Side-chain requirements of a nanobody directed at a DUF4352 protein

The target is a DUF4352 domain-containing protein from Actinomycetota, and the sequence used may represent a single domain of it. The site consists mainly of β-strands, with an adjoining stretch of loop.

Target sequence: MAKVQAAILSDVAYIRDGLVYLLAGGINRVTTELPGTLNVALTVMVELEAIEFGQTHQITVKIVHADSATRVGEASGQFHSGDTSKLGPGEPMLLPLVVPLKGINLPMYGPYDIHVSVNGEPQQLLTFRALAPRR

Starting binder, a nanobody of 116 residues: EVQLVESGGGQVETGGSLRLSCQASGSNFNSYTMAWFRQRPGKEREFVATISSDGNLLTYGSSVKGRFTISRDNAKSTVYLQMNSLKPEDTAVYYCYADRGTDESWGQGTQVTVSS

Predicted complex (target, then binder):
Amino acid sequence: MAKVQAAILSDVAYIRDGLVYLLAGGINRVTTELPGTLNVALTVMVELEAIEFGQTHQITVKIVHADSATRVGEASGQFHSGDTSKLGPGEPMLLPLVVPLKGINLPMYGPYDIHVSVNGEPQQLLTFRALAPRR
Amino acid sequence: EVQLVESGGGQVETGGSLRLSCQASGSNFNSYTMAWFRQRPGKEREFVATISSDGNLLTYGSSVKGRFTISRDNAKSTVYLQMNSLKPEDTAVYYCYADRGTDESWGQGTQVTVSS
């Protein structure tokens, strides 16, 4: 089944020739006044087995303020394997996905969880903290 | 680098449909992730939909999933938003957005008004 191998937050991410290019990877803190805004890219590396090529897959990303359980954002979508012509017989694919998390309102300071699910199955949890600027 | 012009906005009744278009001009449309955002009256701009540069990932905001469909035609340098089952809450200015990491661009917006 489709499995998430890795997930990372960065300032910028994009895909070129089947590879991800990203800047400032490893974000886990956001300094902002309130109400704040999250503007990041979420990169998710999905492994697909050959039998899964040609299927439509679903991805869901939910952003929750951990202490209050308040959902602050959600994106869901579908993805496909793309070009498999260069793979050997039975060779799995590592498919990069970039989910833009732009303009997500952050109403509270503290910890946030990002839940990544593929085909209805939870696969990855990322966290970040929203912090007030120092005075 | 890329300039974006939206079209297809207008007035429609609840339950109706509209198709927005966004024409890109400039270089290298195929390298951009394309997206639609909207700004409802009195609200901040919010995410509606994206389509990756390679077309392999399409994402939607929860309020529009199942009703809106994003697509792109790279030969025409155009991205579309098909909006079905429209509700008064979908009334907004809709903005086309392009991003390839090193640069981003916004269109000027097109008004969609859904009457009850």
């Amino acid at each position: 089944m489709a499995k998430v191998q890795a997930a990372i937050l960065s300032d910028v991410a994009y895909i070129r020739d089947g590879l991800v290019y990203l800047l400032a990877g490893g974000i886990n803190r956001v300094t902002t006044e309130l109400p704040g805004t999250l503007n990041v890219a979420l990169t998710v590396m999905v492994e697909l087995e050959a039998i899964e090529f040609g299927q439509t897959h679903q991805i869901t990303v939910k952003i929750v303020h951990a202490d209050s359980a308040t959902r602050v954002g959600e994106a869901s979508g579908q993805f496909h394997s793309g070009d498999t012509s260069k793979l050997g017989p039975g060779e799995p694919m590592l498919l990069p996905l970039v989910v833009p998390l732009k303009g997500i309102n952050l109403p509270m300071y503290g910890p946030y969880d990002i839940h990544v699910s593929v085909n209805g199955e939870p696969q990855q949890l990322l966290t970040f903290r929203a912090l007030a600027p120092r005075r | 680098e890329v300039q974006l012009v939206e079209s297809g906005g207008g007035q429609v009744e609840t339950g109706g449909s509209l198709r927005l278009s966004c024409q890109a001009s400039g270089s290298n449309f195929n390298s951009y992730t394309m997206a639609w955002f909207r700004q409802r009256p009195g609200k901040e701009r919010e995410f509606v939909a994206t389509i990756s540069s390679d077309g392999n990932l399409l994402t939607y905001g929860s309020s529009v999933k199942g009703r809106f469909t994003i697509s792109r035609d790279n030969a025409k340098s155009t991205v579309y938003l098909q909006m079905n089952s429209l509700k008064p809450e979908d009334t907004a200015v809709y903005y086309c957005y392009a991003d390839r990491g090193t640069d981003e661009s916004w269109g000027q917006g097109t008004q969609v008004t859904v009457s009850s």

All structures and outcomes here are computed, and none has been tested by experiment. Residues are numbered sequentially along each chain, without an antibody numbering scheme.

In the starting model, binder residues Asn56, Leu58 and Tyr60, in and just after CDR2, form backbone hydrogen bonds with target His80, Gln78 and Ser76, respectively. Binder Thr50 rests on target Pro100, and framework Phe37 on target Lys102. Each variant is made from, and compared with, the best design so far, called the incumbent.

The variant Leu57→Glu, in CDR2, ranks worse than the starting design. The leucine lies against target Phe79 and Leu97, whereas the glutamate variant cannot be placed reliably. Burying a charge against these nonpolar residues is probably costly.

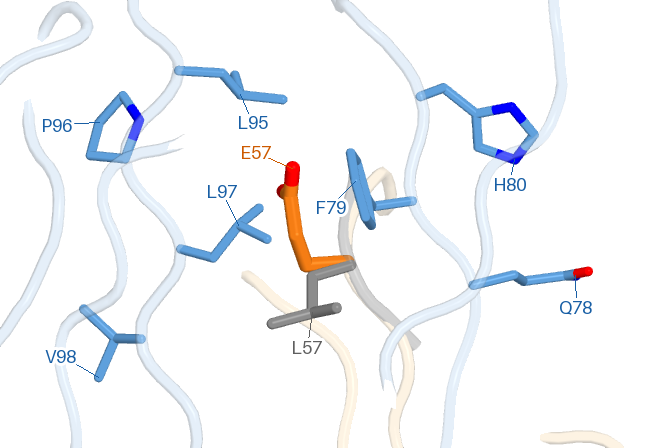
Leu57→Glu is laid onto the earlier pose, with the old side chain gray, the new one orange and target residues, including Phe79 and Leu97, blue. Dashes in these pictures mark polar contacts in a single prediction; the description keeps to bonds found in a majority of the models.

Ser31→Asp, in CDR1, is expected to enhance affinity and gives a new incumbent. The serine has no stable partner, while the aspartate just reaches target Arg16. Attraction between opposite charges could account for a gain from so light a contact.

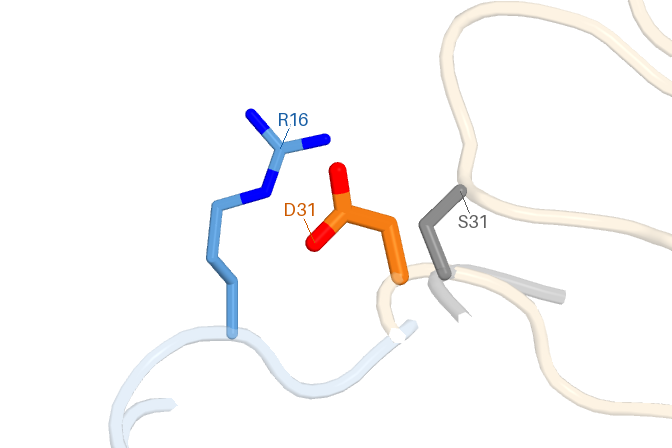
Ser31→Asp is shown with target Arg16.

For Leu57→Val + Gly101→Ser, the predicted effect is strongly negative. In the incumbent, Leu57 meets target Phe79 and Leu97, and Gly101 of CDR3 grazes target Val12 and Tyr14; the variant has no dependable pose. Valine may be too short, but the two substitutions cannot be judged separately.

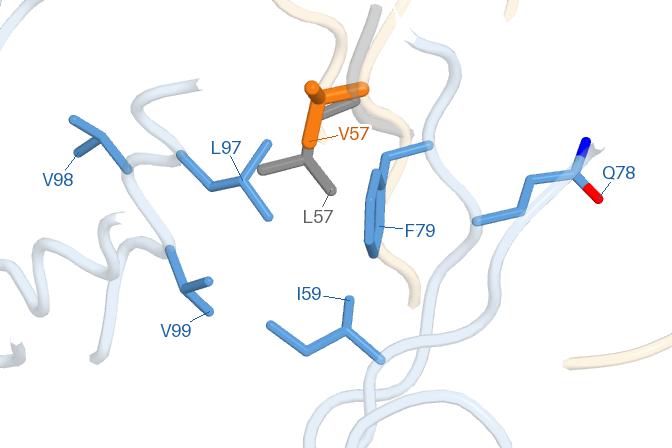
Leu57→Val is superimposed on the earlier pose near target Phe79 and Leu97.

Thr59→His, in CDR2, ranks far worse. The threonine sits against target Gly77, between two backbone-bonded binder residues, and with histidine the binding mode becomes uncertain. The chains may run too close here to admit a ring.

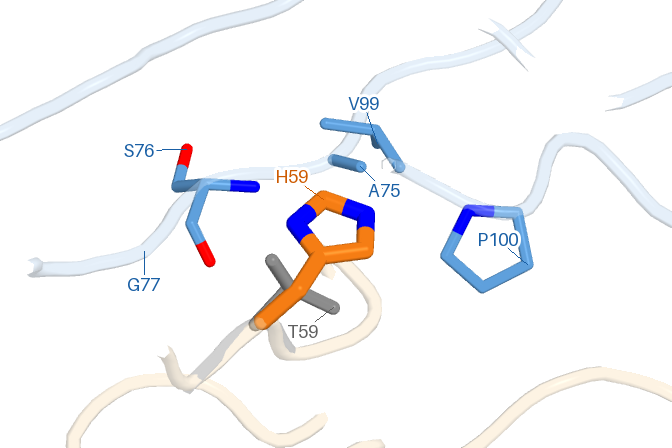
Thr59→His is laid onto the earlier pose beside target Ala75, Ser76 and Gly77.

Gly101→Leu is expected to reduce affinity. Where glycine only brushes target Val12 and Tyr14, leucine presses against both and also reaches Tyr21, Leu22 and Leu23. These added contacts do not explain the loss, although the loop may need glycine's backbone freedom.

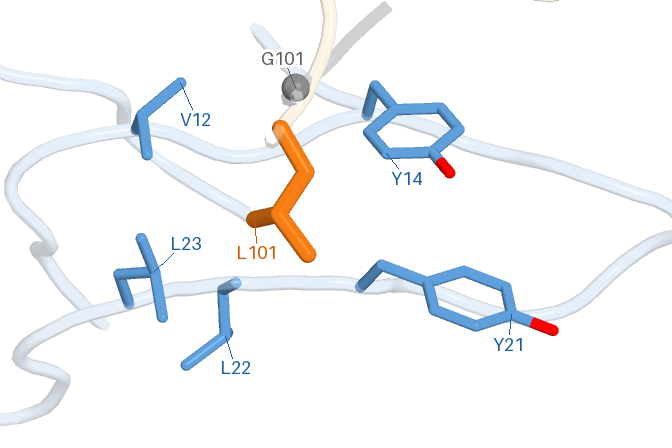
Gly101→Leu appears among target Val12, Tyr14, Tyr21, Leu22 and Leu23.

The predicted effect of Leu57→Trp is negative. Leucine's fit against target Phe79 and Leu97 gives way to a poorly defined complex. Hydrophobicity alone seems insufficient, and the indole may be too large.

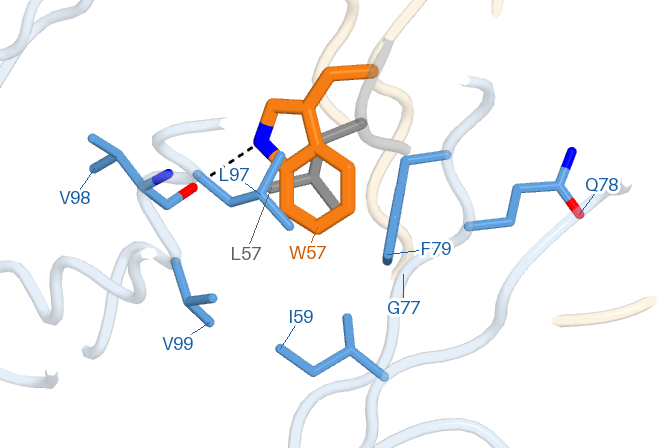
Leu57→Trp is shown with target Ile59, Phe79, Leu97 and Val99.

Leu58→His leaves the ranking essentially unchanged and is not kept. Either residue makes the backbone bond to target Gln78, which may explain the tolerance. Elsewhere, binder Thr59 gains contact with target Ser76, while binder Ser53 loses its hydrogen bond to the backbone of target Ile15.

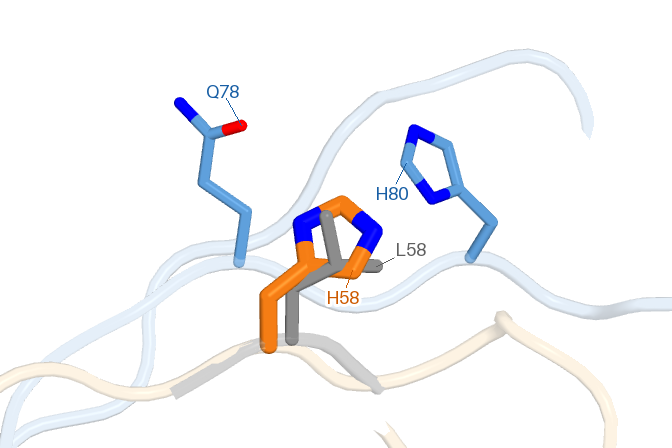
Leu58→His is drawn beside target Gln78 and His80.

With Asn56→Asp, the design ranks worse. The backbone bond to target His80 survives, and packing against that residue is exchanged for a further hydrogen bond. However, binder Ser53 loses its bond to target Ile15, and binder Leu57 its contact with target Phe79. The latter may matter more, since the preceding variant loses the Ser53 bond at no net cost.

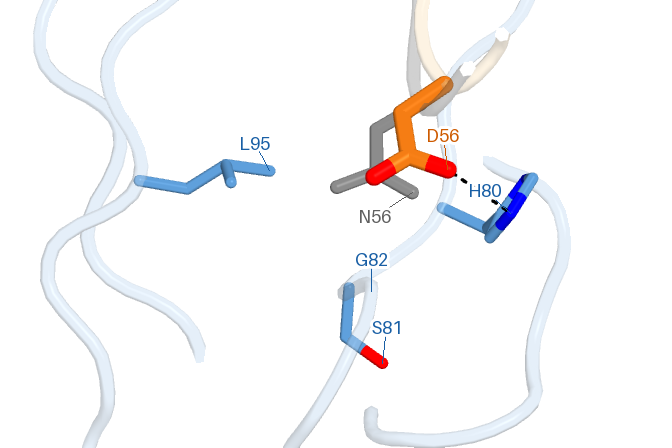
Asn56→Asp appears with target His80, Ser81, Gly82 and Leu95.

Arg100→Phe, in CDR3, has a neutral predicted effect. Arginine only skims target Tyr14, whereas phenylalanine settles against it, yet the closer contact brings no evident benefit.

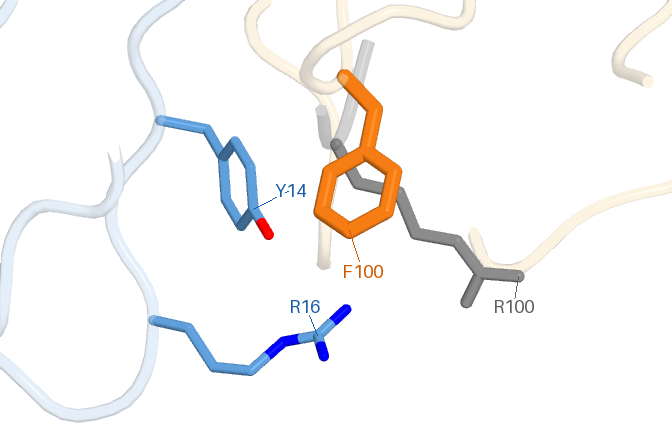
Arg100→Phe is shown near target Tyr14 and Arg16.

Arg100→Met ranks about level with the incumbent. Methionine likewise makes fuller contact with target Tyr14, suggesting that nonpolar packing here adds little overall. The binder retains Arg100.

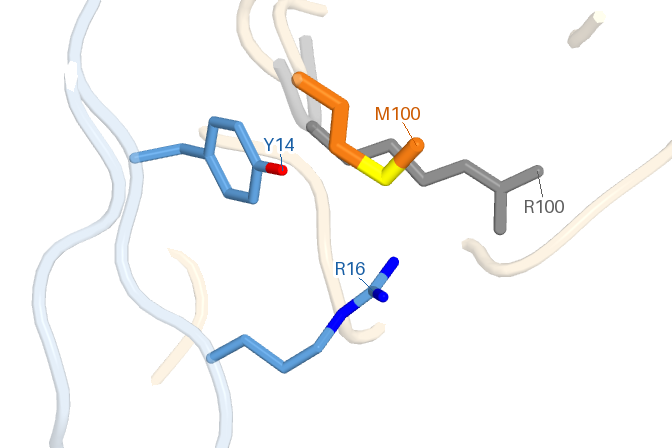
Arg100→Met is drawn with target Tyr14 and Arg16.

Leu57→Ile is expected to reduce affinity. Although the two residues are the same size, the isoleucine variant lacks a trustworthy pose. The surface formed by target Phe79 and Leu97 apparently discriminates by shape, or branching next to the backbone disturbs the pairing of the chains.

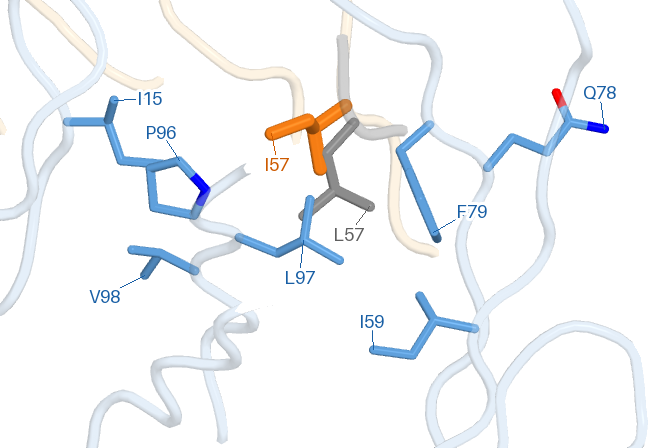
Leu57→Ile appears among target Ile15, Ile59, Phe79 and Leu97.

Thr33→Asp + Leu58→Gln ranks far better, and both substitutions join Asp31 in the incumbent. Position 33, in CDR1, has no persistent target contact before or after. Gln58 keeps the backbone bond to target Gln78 and adds a hydrogen bond to it that a leucine side chain cannot make. Binder Asp31 now lies against target Arg16 and forms a backbone hydrogen bond with it, while binder Ser53 loses its bond to target Ile15. The new polar contacts plausibly underlie the gain, but neither substitution can be credited alone.

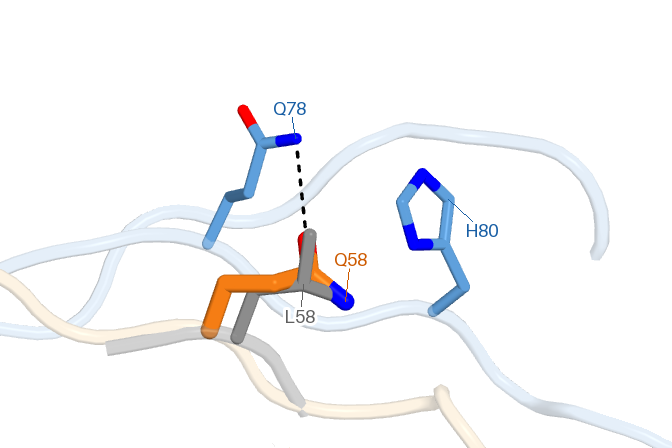
Leu58→Gln is shown beside target Gln78 and His80.

On this new background, Leu57→Trp has a strongly negative predicted effect. Replacing the leucine that contacts target Phe79 and Leu97 again leaves the binder without a reliable placement, so the improvements elsewhere do not appear to compensate.

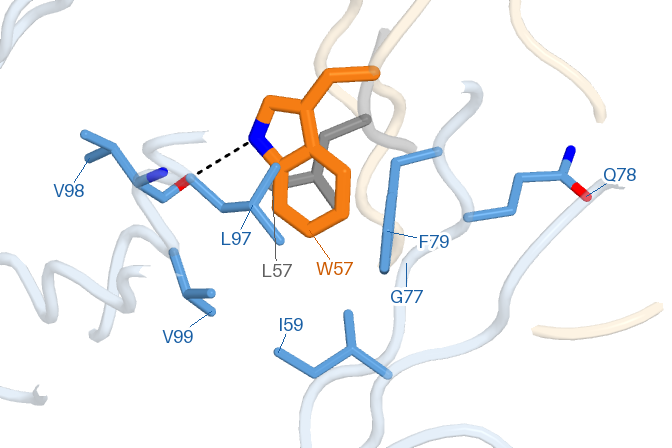
Leu57→Trp is drawn with target Gly77, Phe79, Leu97 and Val99.

Asn56→Tyr + Thr102→Leu ranks worse. Tyrosine preserves the backbone bond to target His80 and adds contact with Gly82. In CDR3, position 102 trades a marginal contact with target Tyr14 for equally faint ones with Val12 and Leu23. These changes reveal neither the cause nor the substitution responsible.

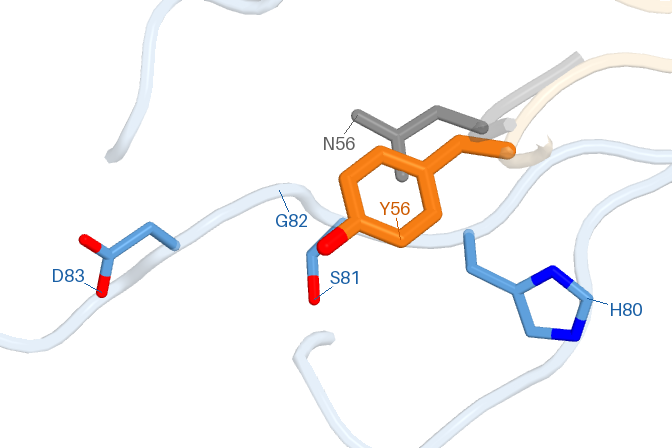
Asn56→Tyr appears alongside target His80, Ser81, Gly82 and Asp83.

Leu57→Tyr + Arg100→Met is expected to reduce affinity greatly. The incumbent has Leu57 against target Phe79 and Leu97, and Arg100 just touching target Tyr14 and Arg16; no convincing complex emerges for the variant. Because methionine alone is neutral on the earlier background, the bulky tyrosine is the likelier cause.

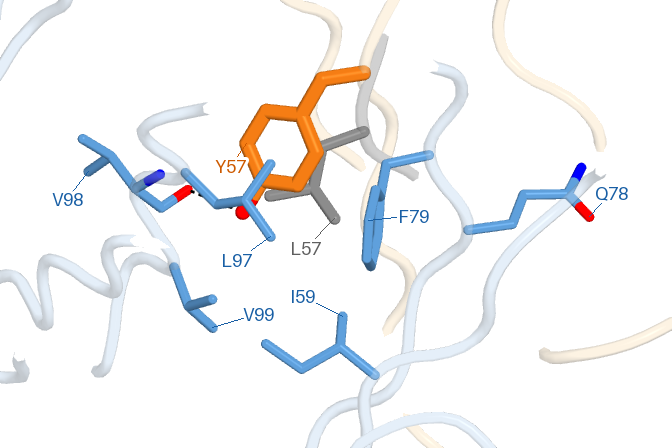
Leu57→Tyr is overlaid on the earlier pose near target Ile59, Phe79 and Leu97.

For Glu104→Ile, in CDR3, the predicted effect is negative. Glutamate lightly contacts target Lys102, whereas isoleucine finds no lasting partner, and binder Tyr97 also loses contact with that lysine. The negative charge may help hold the lysine against the binder.

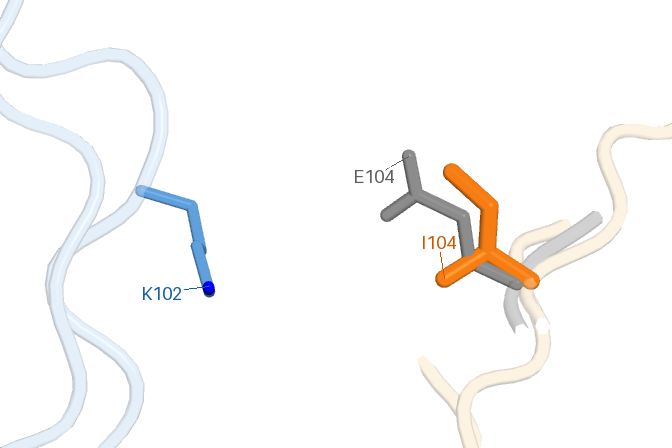
Glu104→Ile is shown with target Lys102.

Thr50→Phe, in CDR2, ranks better and is carried forward. Both residues rest on target Pro100, but an aromatic face probably covers the proline ring better than a small polar side chain does. Binder Thr59 also gains contact with target Ala75.

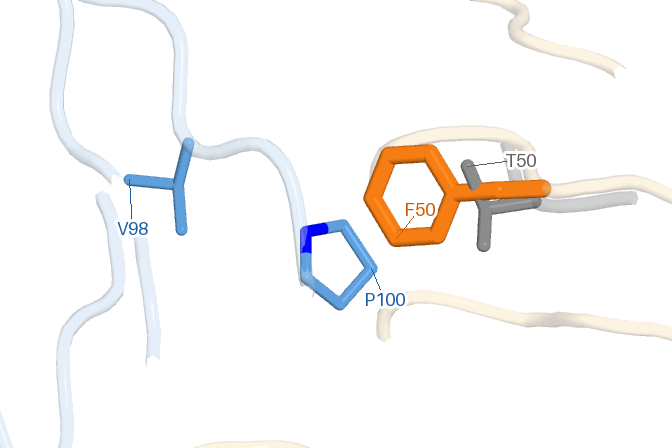
Thr50→Phe is drawn beside target Val98 and Pro100.

The best design overall is therefore Ser31→Asp + Thr33→Asp + Thr50→Phe + Leu58→Gln. It ranks far better than the start, and its interface is predicted with confidence.

Final sequence: EVQLVESGGGQVETGGSLRLSCQASGSNFNDYDMAWFRQRPGKEREFVAFISSDGNLQTYGSSVKGRFTISRDNAKSTVYLQMNSLKPEDTAVYYCYADRGTDESWGQGTQVTVSS

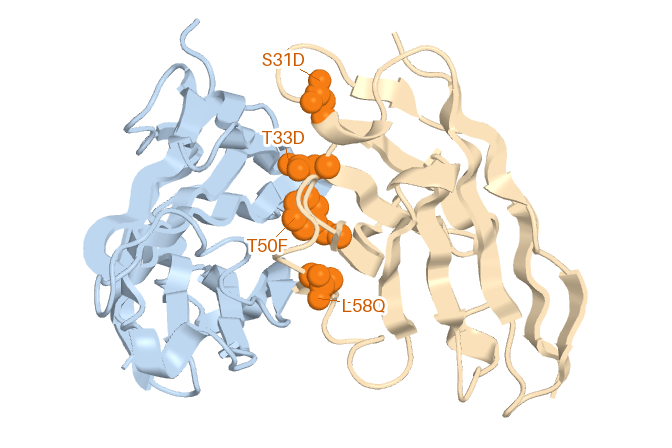
The whole final complex has the target in pale blue and the binder in pale orange, with side chains that differ from the start as orange spheres.

Taken together, the predictions favor a binder whose positions 56, 58 and 60 pair through the backbone with target His80, Gln78 and Ser76. Within this segment they prefer asparagine at 56, leucine at 57 against target Phe79 and Leu97, and compact threonine at 59. Hydrogen-bonding glutamine at 58 is favored together with aspartate at 33.

Around this core, the models favor an aromatic ring at binder position 50 for target Pro100, and acidic residues at 31 and 104, which form salt bridges with target Arg16 and Lys102 in the final complex. Binder Phe37, Tyr97 and Trp106 also flank that lysine. The predictions argue against altering the charge, size or branching of Leu57, placing histidine at 59, or removing the acid at 104. They also show no reward for extra hydrophobic contact from CDR3, which is neutral at binder position 100 and unfavorable at 101.